Interface review of a minibinder for Aquificota superoxide dismutase

The starting design is an 86-residue minibinder whose two helices lie against the hydrophobic N-terminal segment of a superoxide dismutase from Aquificota. All structures and binding effects described here are computed, and none has been measured.

Target sequence: MKKLVLSAVIATSFLFYKGASAHCEVPCGIYNDEMRIHQLQEYILTIEKSMRAIQELSKGLSDPLTLNQVVRWIDNKEKHAKLIQKIVWQYFFTQRVKPVDPKDKEKYKKYLKELELLNKLSFYAMKAKQSISLDVVEKLRETLEAFEEIYFGKEHIEEHHKKHKE

Starting design: GHHMSRAERRAARRAAIAMNRLKIRVAERYIRLLTKELRKLRAARPTSKKKRRERDDDRRIVLLLLAIFYFGRRMARRDLAAALAQ

Folding the sequences together gives this model.
Amino acid sequence: MKKLVLSAVIATSFLFYKGASAHCEVPCGIYNDEMRIHQLQEYILTIEKSMRAIQELSKGLSDPLTLNQVVRWIDNKEKHAKLIQKIVWQYFFTQRVKPVDPKDKEKYKKYLKELELLNKLSFYAMKAKQSISLDVVEKLRETLEAFEEIYFGKEHIEEHHKKHKE
Amino acid sequence: GHHMSRAERRAARRAAIAMNRLKIRVAERYIRLLTKELRKLRAARPTSKKKRRERDDDRRIVLLLLAIFYFGRRMARRDLAAALAQ
């Protein structure tokens, strides 16, 4: 009885939590950063799914219905690759990764690495438009993980990876 | 201002759907557990005035919690329907 009541009271706090409309305990810019990383992760997964579907369905291209499905998967793959480039360019590159005074050597090294990884993300997204090779998806995933690590710090990445594996 | 892209709106919509589905699952779990507890309290045969008062107090608490979870489930269902619509 007492344990049930206690857990029920705690659960009511979750049930009535309003999320982003409530008082923000983490700077809202960091919340937007994390949302954009999750979007990038989702887009990479969608590209992978599209590539796998194209590879499987291409075994039956003599069937016009199968051909139509392949064309739709190609469009989906290229659309999501464009969405990666849009976030990389319009959000991170333009608004979040700001120039750093070279005299601040540690911040400048971080800034240069962030630029390199953003450029690689855009490059591999372009390659994903042109290919169905899953090697490109692996490159995208590796590059995004490296960017996330340098941008947020290693401790934050470890919490994120635990969440996805559980 | 900040303008949300089509992709950002879709991600926010998916998050709202997932959150409200989770709230509904949590509420339904506690409604089941509290309903079972209420049945036990209604079937109880207290042997003293003190135990009768304790049973009645527990029943009042369980009924209050049930009302809260029913209301919360109703709100989460409304928010889920809104998220699914757009």
């Amino acid at each position: 009885m007492k344990k049930l009541v206690l857990s029920a009271v705690i659960a009511t706090s979750f049930l009535f939590y309003k999320g982003a409309s409530a008082h923000c305990e983490v700077p809202c810019g960091i919340y937007n950063d994390e949302m954009r990383i999750h979007q990038l992760q989702e887009y990479i997964l969608t590209i992978e799914k599209s590539m796998r579907a194209i590879q499987e369905l291409s075994k039956g291209l003599s069937d016009p219905l199968t051909l139509n499905q392949v064309v739709r998967w190609i469009d989906n793959k290229e659309k999501h690759a464009k969405l990666i480039q849009k976030i990389v360019w319009q959000y991170f590159f333009t608004q979040r990764v700001k120039p750093v005074d070279p005299k601040d050597k540690e911040k400048y090294k971080k800034y240069l690495k962030e630029l390199e990884l953003l450029n690689k993300l855009s490059f591999y997204a372009m390659k994903a438009k042109q290919s169905i090779s899953l090697d490109v998806v692996e490159k995208l995933r590796e590059t995004l993980e490296a960017f996330e690590e340098i941008y947020f710090g290693k401790e934050h990445i470890e919490e994120h990876h635990k969440k996805h594996k559980e | 201002g900040h303008h949300m892209s089509r992709a950002e709106r879709r991600a926010a919509r998916r998050a709202a759907i997932a959150m409200n589905r989770l709230k509904i699952r949590v509420a339904e779990r506690y409604i089941r557990l509290l309903t079972k507890e209420l049945r036990k309290l209604r079937a109880a045969r207290p042997t003293s005035k003190k135990k009768r008062r304790e049973r009645d107090d527990d029943r009042r608490i369980v009924l209050l919690l049930l009302a809260i979870f029913y209301f919360g489930r109703r709100m989460a269902r409304r928010d889920l329907a809104a998220a699914l619509a757009q």

On binder helix 1, Met19, Leu22, Lys23 and Val26 gather around target Phe14, while Tyr30 hydrogen-bonds to target Ser7. On helix 2, Leu65 rests on target Val5 and Ala8, and Phe69 covers target Ala8, Ala11, Thr12 and Leu15. Each mutant is made from and compared with the working design, the best one so far.

With R42W applied, predicted binding to the target is about the same. Neither arginine nor tryptophan finds a steady partner at this helix 1 position, although the binder shifts on the target. The mutation is not kept.

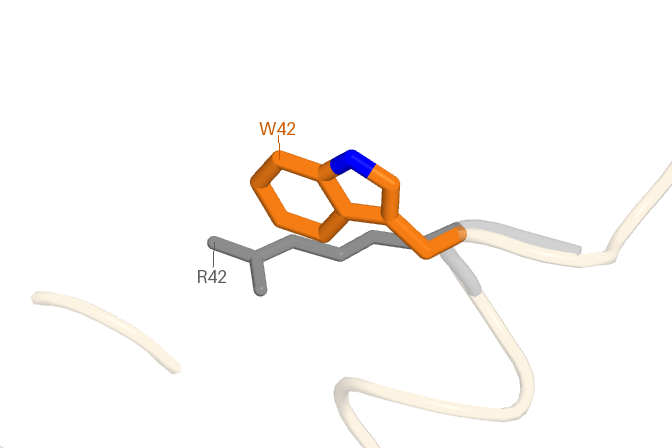
R42W, with the old binder overlaid on the new pose, the old side chain gray and the new one orange; target residues, blue in other close-ups, are too distant to draw. In every panel, a dashed line is a polar contact in that particular model; the discussion ignores those that don't recur across predictions.

Given Y70R and G72V, the model would expect diminished binding. On helix 2, Tyr70 has no steady partner and Gly72 only grazes target Leu15 and Phe16. The mutant cannot be placed reliably, so contacts do not explain the loss, and the starting design stays.

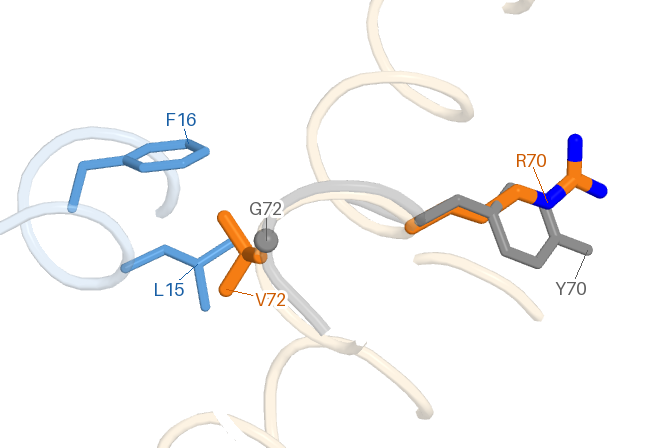
G72V and Y70R overlaid on the earlier pose, with target Leu15 and Phe16.

Predicted affinity after T35K and R42W is greatly improved. The binder shifts, and Trp42 now lies against target Leu45, Val137 and Arg141, whose aliphatic surfaces suit a broad ring. Lys35 brushes target Glu148 and Glu149, where threonine had no steady contact, and binder Arg39 gains a salt bridge to target Glu145. The gain comes despite binder Arg52 and Arg55 approaching the target's own Arg52. Since R42W alone changed little, the lysine may favor a pose that puts the tryptophan to use. Both mutations enter the working design.

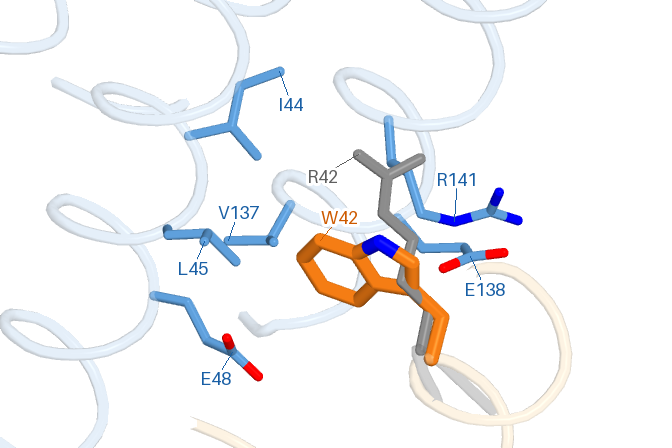
R42W, with the old binder overlaid on the new pose, near target Leu45, Val137 and Arg141.

With D58V, the binder is expected to bind far less tightly. Either side chain touches target Met1 from helix 2, but the pose moves. Despite new contacts elsewhere, binder Arg39 and Arg59 lose their salt bridges to target Glu145 and Glu48, which may account for the drop. Asp58 stays.

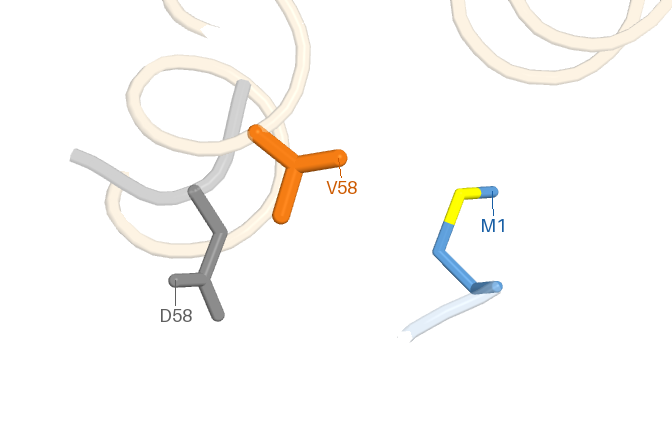
D58V beside target Met1.

R39L in the binder is expected to lower affinity sharply, and the mutant has no dependable pose. Leucine cannot replace the salt bridge from helix 1 to target Glu145. As the only mutation here, it suggests that this charge pair helps hold the binder in place, and Arg39 is retained.

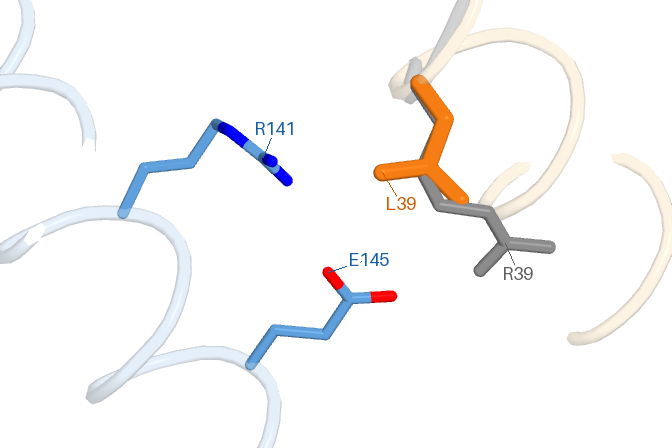
R39L overlaid on the earlier pose, with target Arg141 and Glu145.

L63M with L65K appears highly detrimental to modelled binding. In the working design, Leu63 sits against target Gln41 and Leu45, and Leu65 against target Val5 and Ala8. The mutant's placement is uncertain. A lysine charge on that nonpolar patch is a plausible cause, though the methionine may contribute, and both leucines stay.

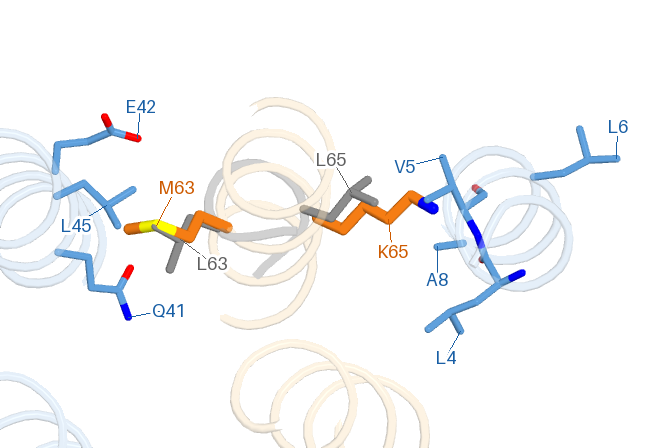
L63M and L65K overlaid on the earlier pose, with target Val5, Ala8, Gln41 and Leu45.

With Y70R and A76I applied, binding is predicted to be enhanced. In the current pose, Tyr70 touches target Glu34 and Phe152 and hydrogen-bonds to Glu148. Arg70 keeps those neighbors and forms a salt bridge with Glu148, a good match for this acidic patch. Ile76 reaches target Leu15, which alanine did not, while binder Ile68 and Arg77 lose contacts with target Thr12 and Phe152. Both mutations are carried forward, with the credit unresolved. The earlier loss with Y70R involved a different companion mutation and a different starting pose.

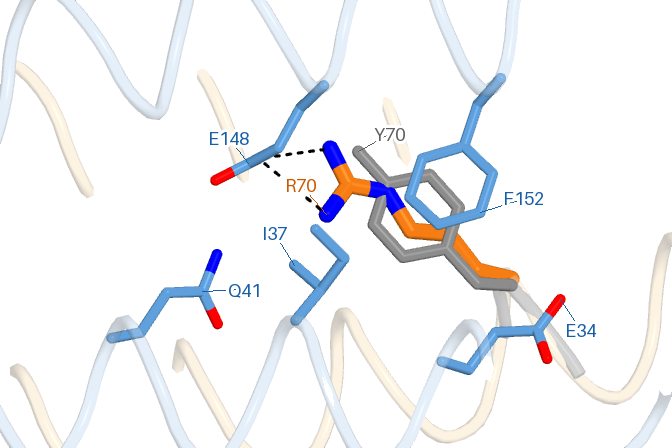
Y70R among target Glu34, Ile37, Gln41, Glu148 and Phe152.

Given K23V and A67L, the model would expect weaker binding. Val23 keeps lysine's contacts with target Phe14 and Leu15 and adds Tyr17. On helix 2, Leu67 extends beyond alanine's partner, target His38, to Glu34 and Met35. However, binder Val26 and Ala27 leave target Leu15, and binder Leu64 leaves His38. The new contacts may come at the expense of better ones, and neither mutation is kept.

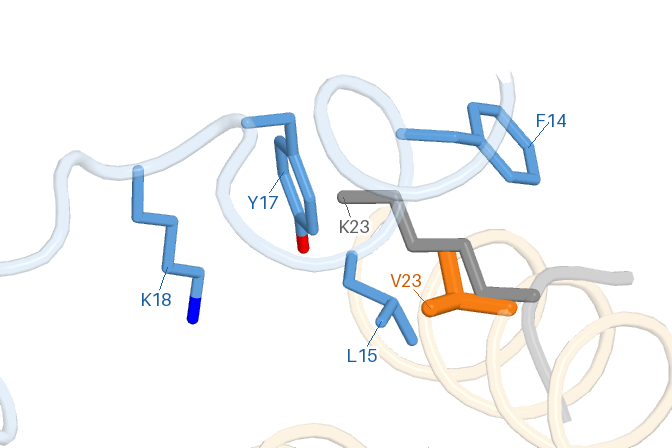
K23V with target Phe14, Leu15, Tyr17 and Lys18.

Computed affinity after W42E and L65M is much reduced, and no reliable pose emerges. Glutamate would put a charge where the ring covers target Leu45 and Val137, while methionine is a more flexible partner than leucine for target Val5 and Ala8. Losing the ring seems the likelier cause, but the two are not separated. Both are dropped.

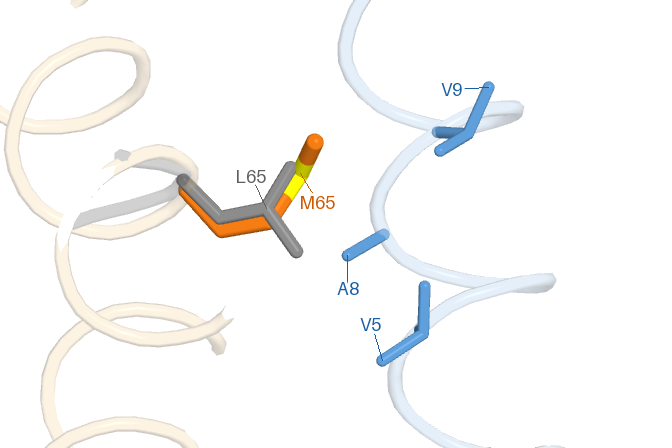
L65M overlaid on the earlier pose, with target Val5, Ala8 and Val9.

With L34M and I68M, the binder is expected to bind much less tightly. Met34 on helix 1 keeps leucine's contact with target Leu4, but binder Tyr30 loses its own. Position 68 moves from target Phe16 to Thr12. Branched side chains may fit this hydrophobic helix better than methionines, and the working design keeps them.

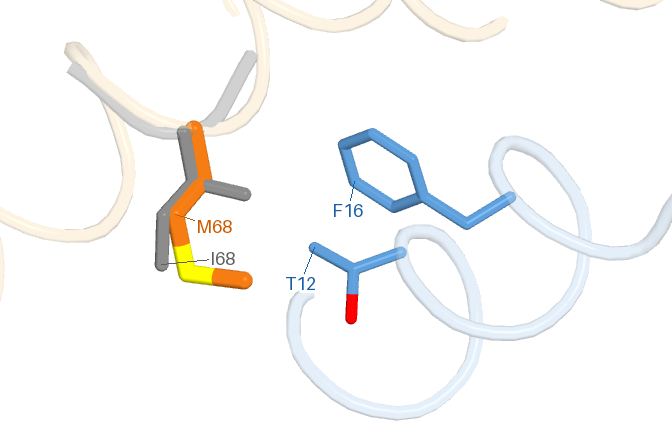
I68M with target Thr12 and Phe16.

E37Q and R74L in the binder are expected to lower affinity greatly. Gln37 on helix 1 touches target Met1 and Leu4 just as glutamate does. On helix 2, Leu74 gives up arginine's salt bridge to target Glu34 and only skims Tyr31, and binder Phe71 also loses Glu34. The missing charge pair is the more evident explanation, although salt bridges form elsewhere. Neither mutation is adopted.

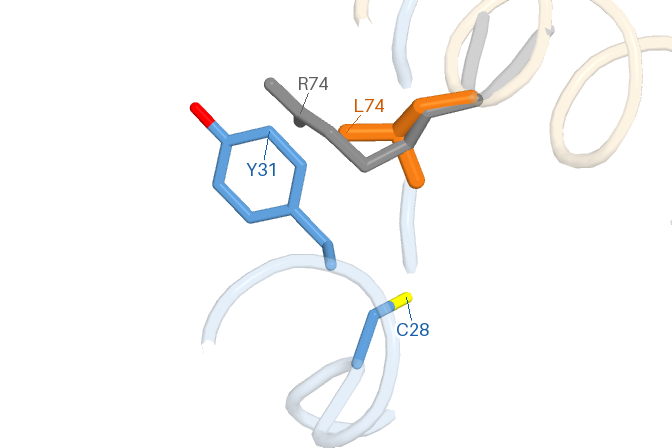
R74L, with the old binder overlaid on the new pose, near target Cys28 and Tyr31.

I61R with F71L appears strongly detrimental to predicted binding. On helix 2, Ile61 rests on target Val5, whereas Arg61 finds no lasting partner. Leu71 keeps target Glu34 but trades Phe16 for Ile30 and Tyr31 as the pose shifts. Both mutations plausibly loosen the hold on the target's hydrophobic helix, and both are set aside.

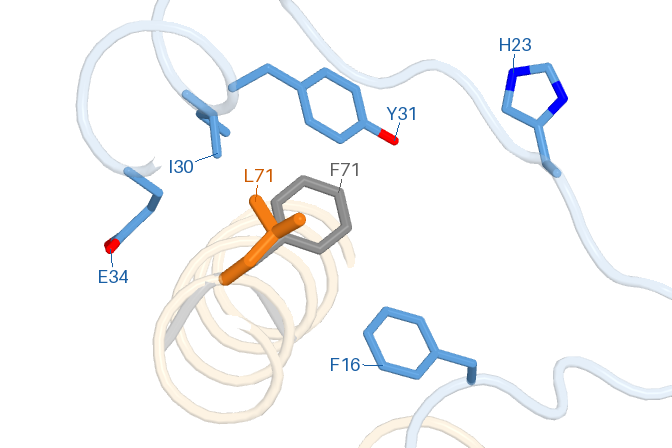
F71L with target Phe16, Ile30, Tyr31 and Glu34.

With W42R and F69M applied, modelled binding is greatly reduced, and the binder has no trustworthy placement. The mutations remove the ring that covers target Leu45 and Val137 and the one that spans target Ala8 to Leu15. Either loss of broad nonpolar surface could be responsible, so both aromatics stay.

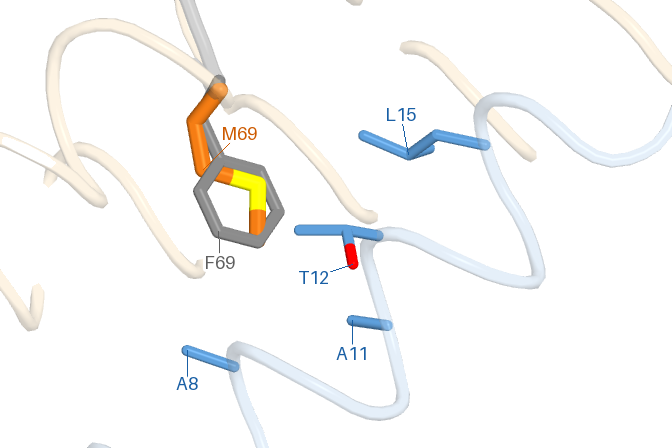
F69M overlaid on the earlier pose, with target Ala8, Ala11, Thr12 and Leu15.

Given A67L and G72I, the model would expect diminished binding. Leu67 again adds target Glu34 and Met35, and Ile72 meets target Thr12, Leu15 and Phe16, where glycine hardly reached Phe16. Yet binder Ala27, Ile61 and Leu64 lose target Leu15, Val5 and His38, respectively. The Ala27 and Leu64 losses occur in both A67L mutants, hinting that bulk at position 67 disturbs the fit. The working design is unchanged.

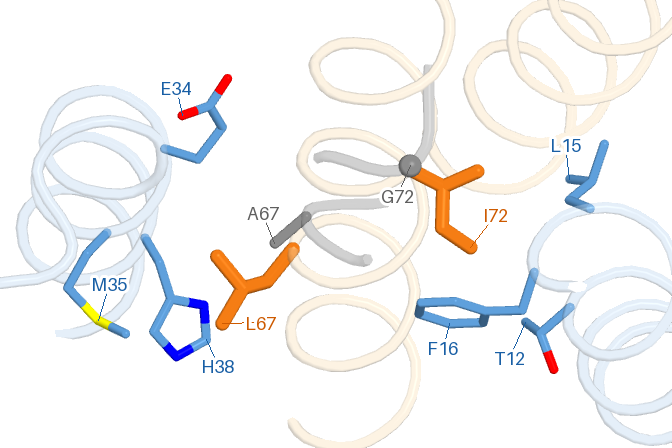
A67L and G72I with target Thr12, Leu15, Phe16, Glu34, Met35 and His38.

Predicted affinity after R10K and R60S is essentially unchanged. Position 10 on helix 1 makes no steady contact with either side chain. On helix 2, Ser60 gives up arginine's salt bridge to target Glu42 and most of its contact with Glu42 and Leu45, which suggests that some salt bridges are dispensable. The mutations are not carried forward.

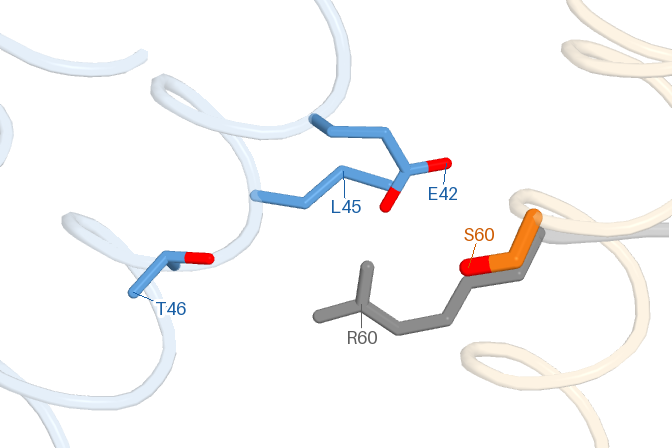
R60S with target Glu42, Leu45 and Thr46.

With W42R and R59I, the binder is expected to bind far less tightly, and its pose is unresolved. Trp42 and helix 2's Arg59 both lean on target Leu45, and Arg59 also pairs with target Glu48. Removing the ring and that charge pair together probably undermines this patch. Both mutations are discarded.

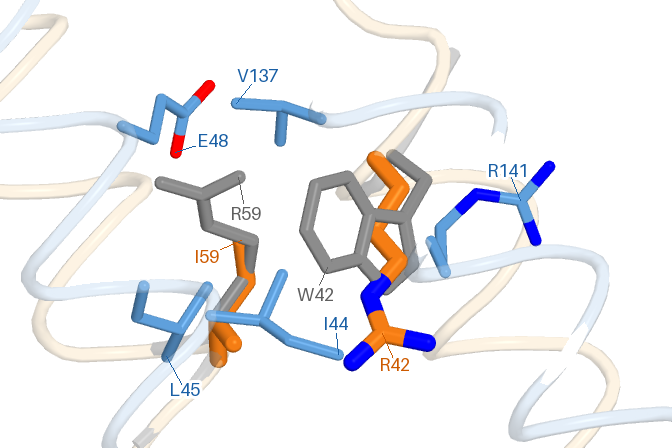
W42R and R59I overlaid on the earlier pose, with target Leu45, Glu48, Val137 and Arg141.

L22I and A67S in the binder are expected to lower affinity steeply. Leu22 touches target Phe14 and Ala67 touches target His38, but the mutant cannot be positioned with confidence. Isoleucine and serine both favor helices less than the residues they replace, though the contacts do not explain so large a loss. Neither is kept.

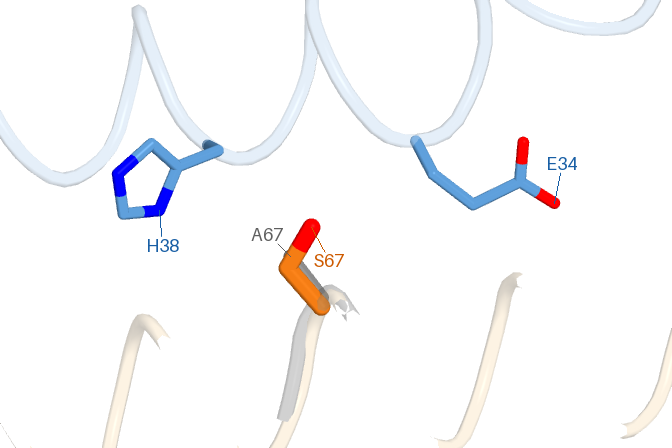
A67S overlaid on the earlier pose, with target Glu34 and His38.

D56Y appears beneficial to predicted binding. Asp56 on helix 2 sits near the like charge of target Glu48, whereas Tyr56 lies against target Leu45 and Lys49. Binder Arg55 gains a salt bridge to Glu48, while binder Arg60 leaves Leu45. Relief of repulsion and added nonpolar contact probably both help, and the mutation joins the working design.

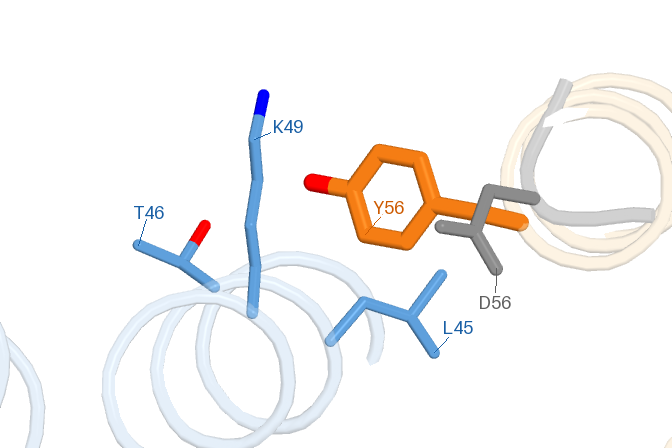
D56Y with target Leu45, Thr46 and Lys49.

The best design overall carries T35K, R42W, D56Y, Y70R and A76I. Its interface is modelled with confidence, and it is predicted to bind far better than the starting design.

Final design: GHHMSRAERRAARRAAIAMNRLKIRVAERYIRLLKKELRKLWAARPTSKKKRRERYDDRRIVLLLLAIFRFGRRMIRRDLAAALAQ

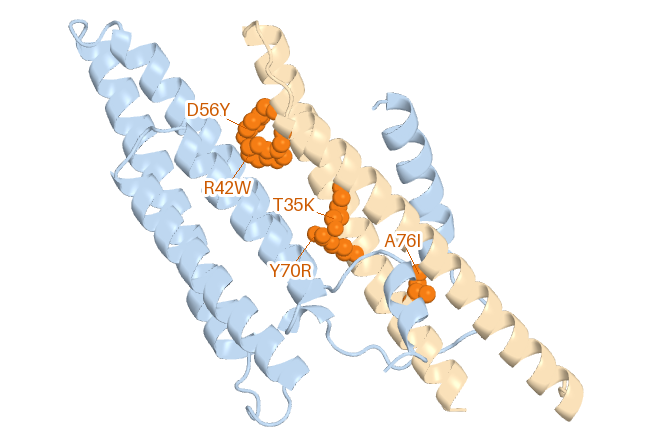
The final complex, with the target pale blue, the binder pale orange and the side chains that differ from the start as orange spheres.

The predictions favor a binder that holds both the target's hydrophobic N-terminal helix and its glutamate-rich helices. For the former, they favor aromatics at binder positions 30, 69 and 71 and branched nonpolar side chains at 22, 34, 61, 65, 68 and 76. Around target Leu45, they favor binder Trp42, Tyr56 and Leu63. Much of this rests on contacts and paired mutations, so individual contributions remain uncertain.

Opposite the glutamates, the predictions favor positive charge. The clearest case is binder Arg39 with target Glu145. Binder Arg59, Arg70 and Arg74 likewise pair with target Glu48, Glu148 and Glu34, and in the final design binder Lys35, Arg70 and Arg73 pair with target Glu155. Binder positions 10 and 60 look more tolerant.

The predictions disfavor an acidic side chain at binder position 56 and valine in place of Asp58. Less certainly, they disfavor charge at 42, 61 or 65, methionine in place of the fitted nonpolar residues, and replacement of the small Ala67 and Gly72. A larger side chain is worth considering only if the existing fit survives around it.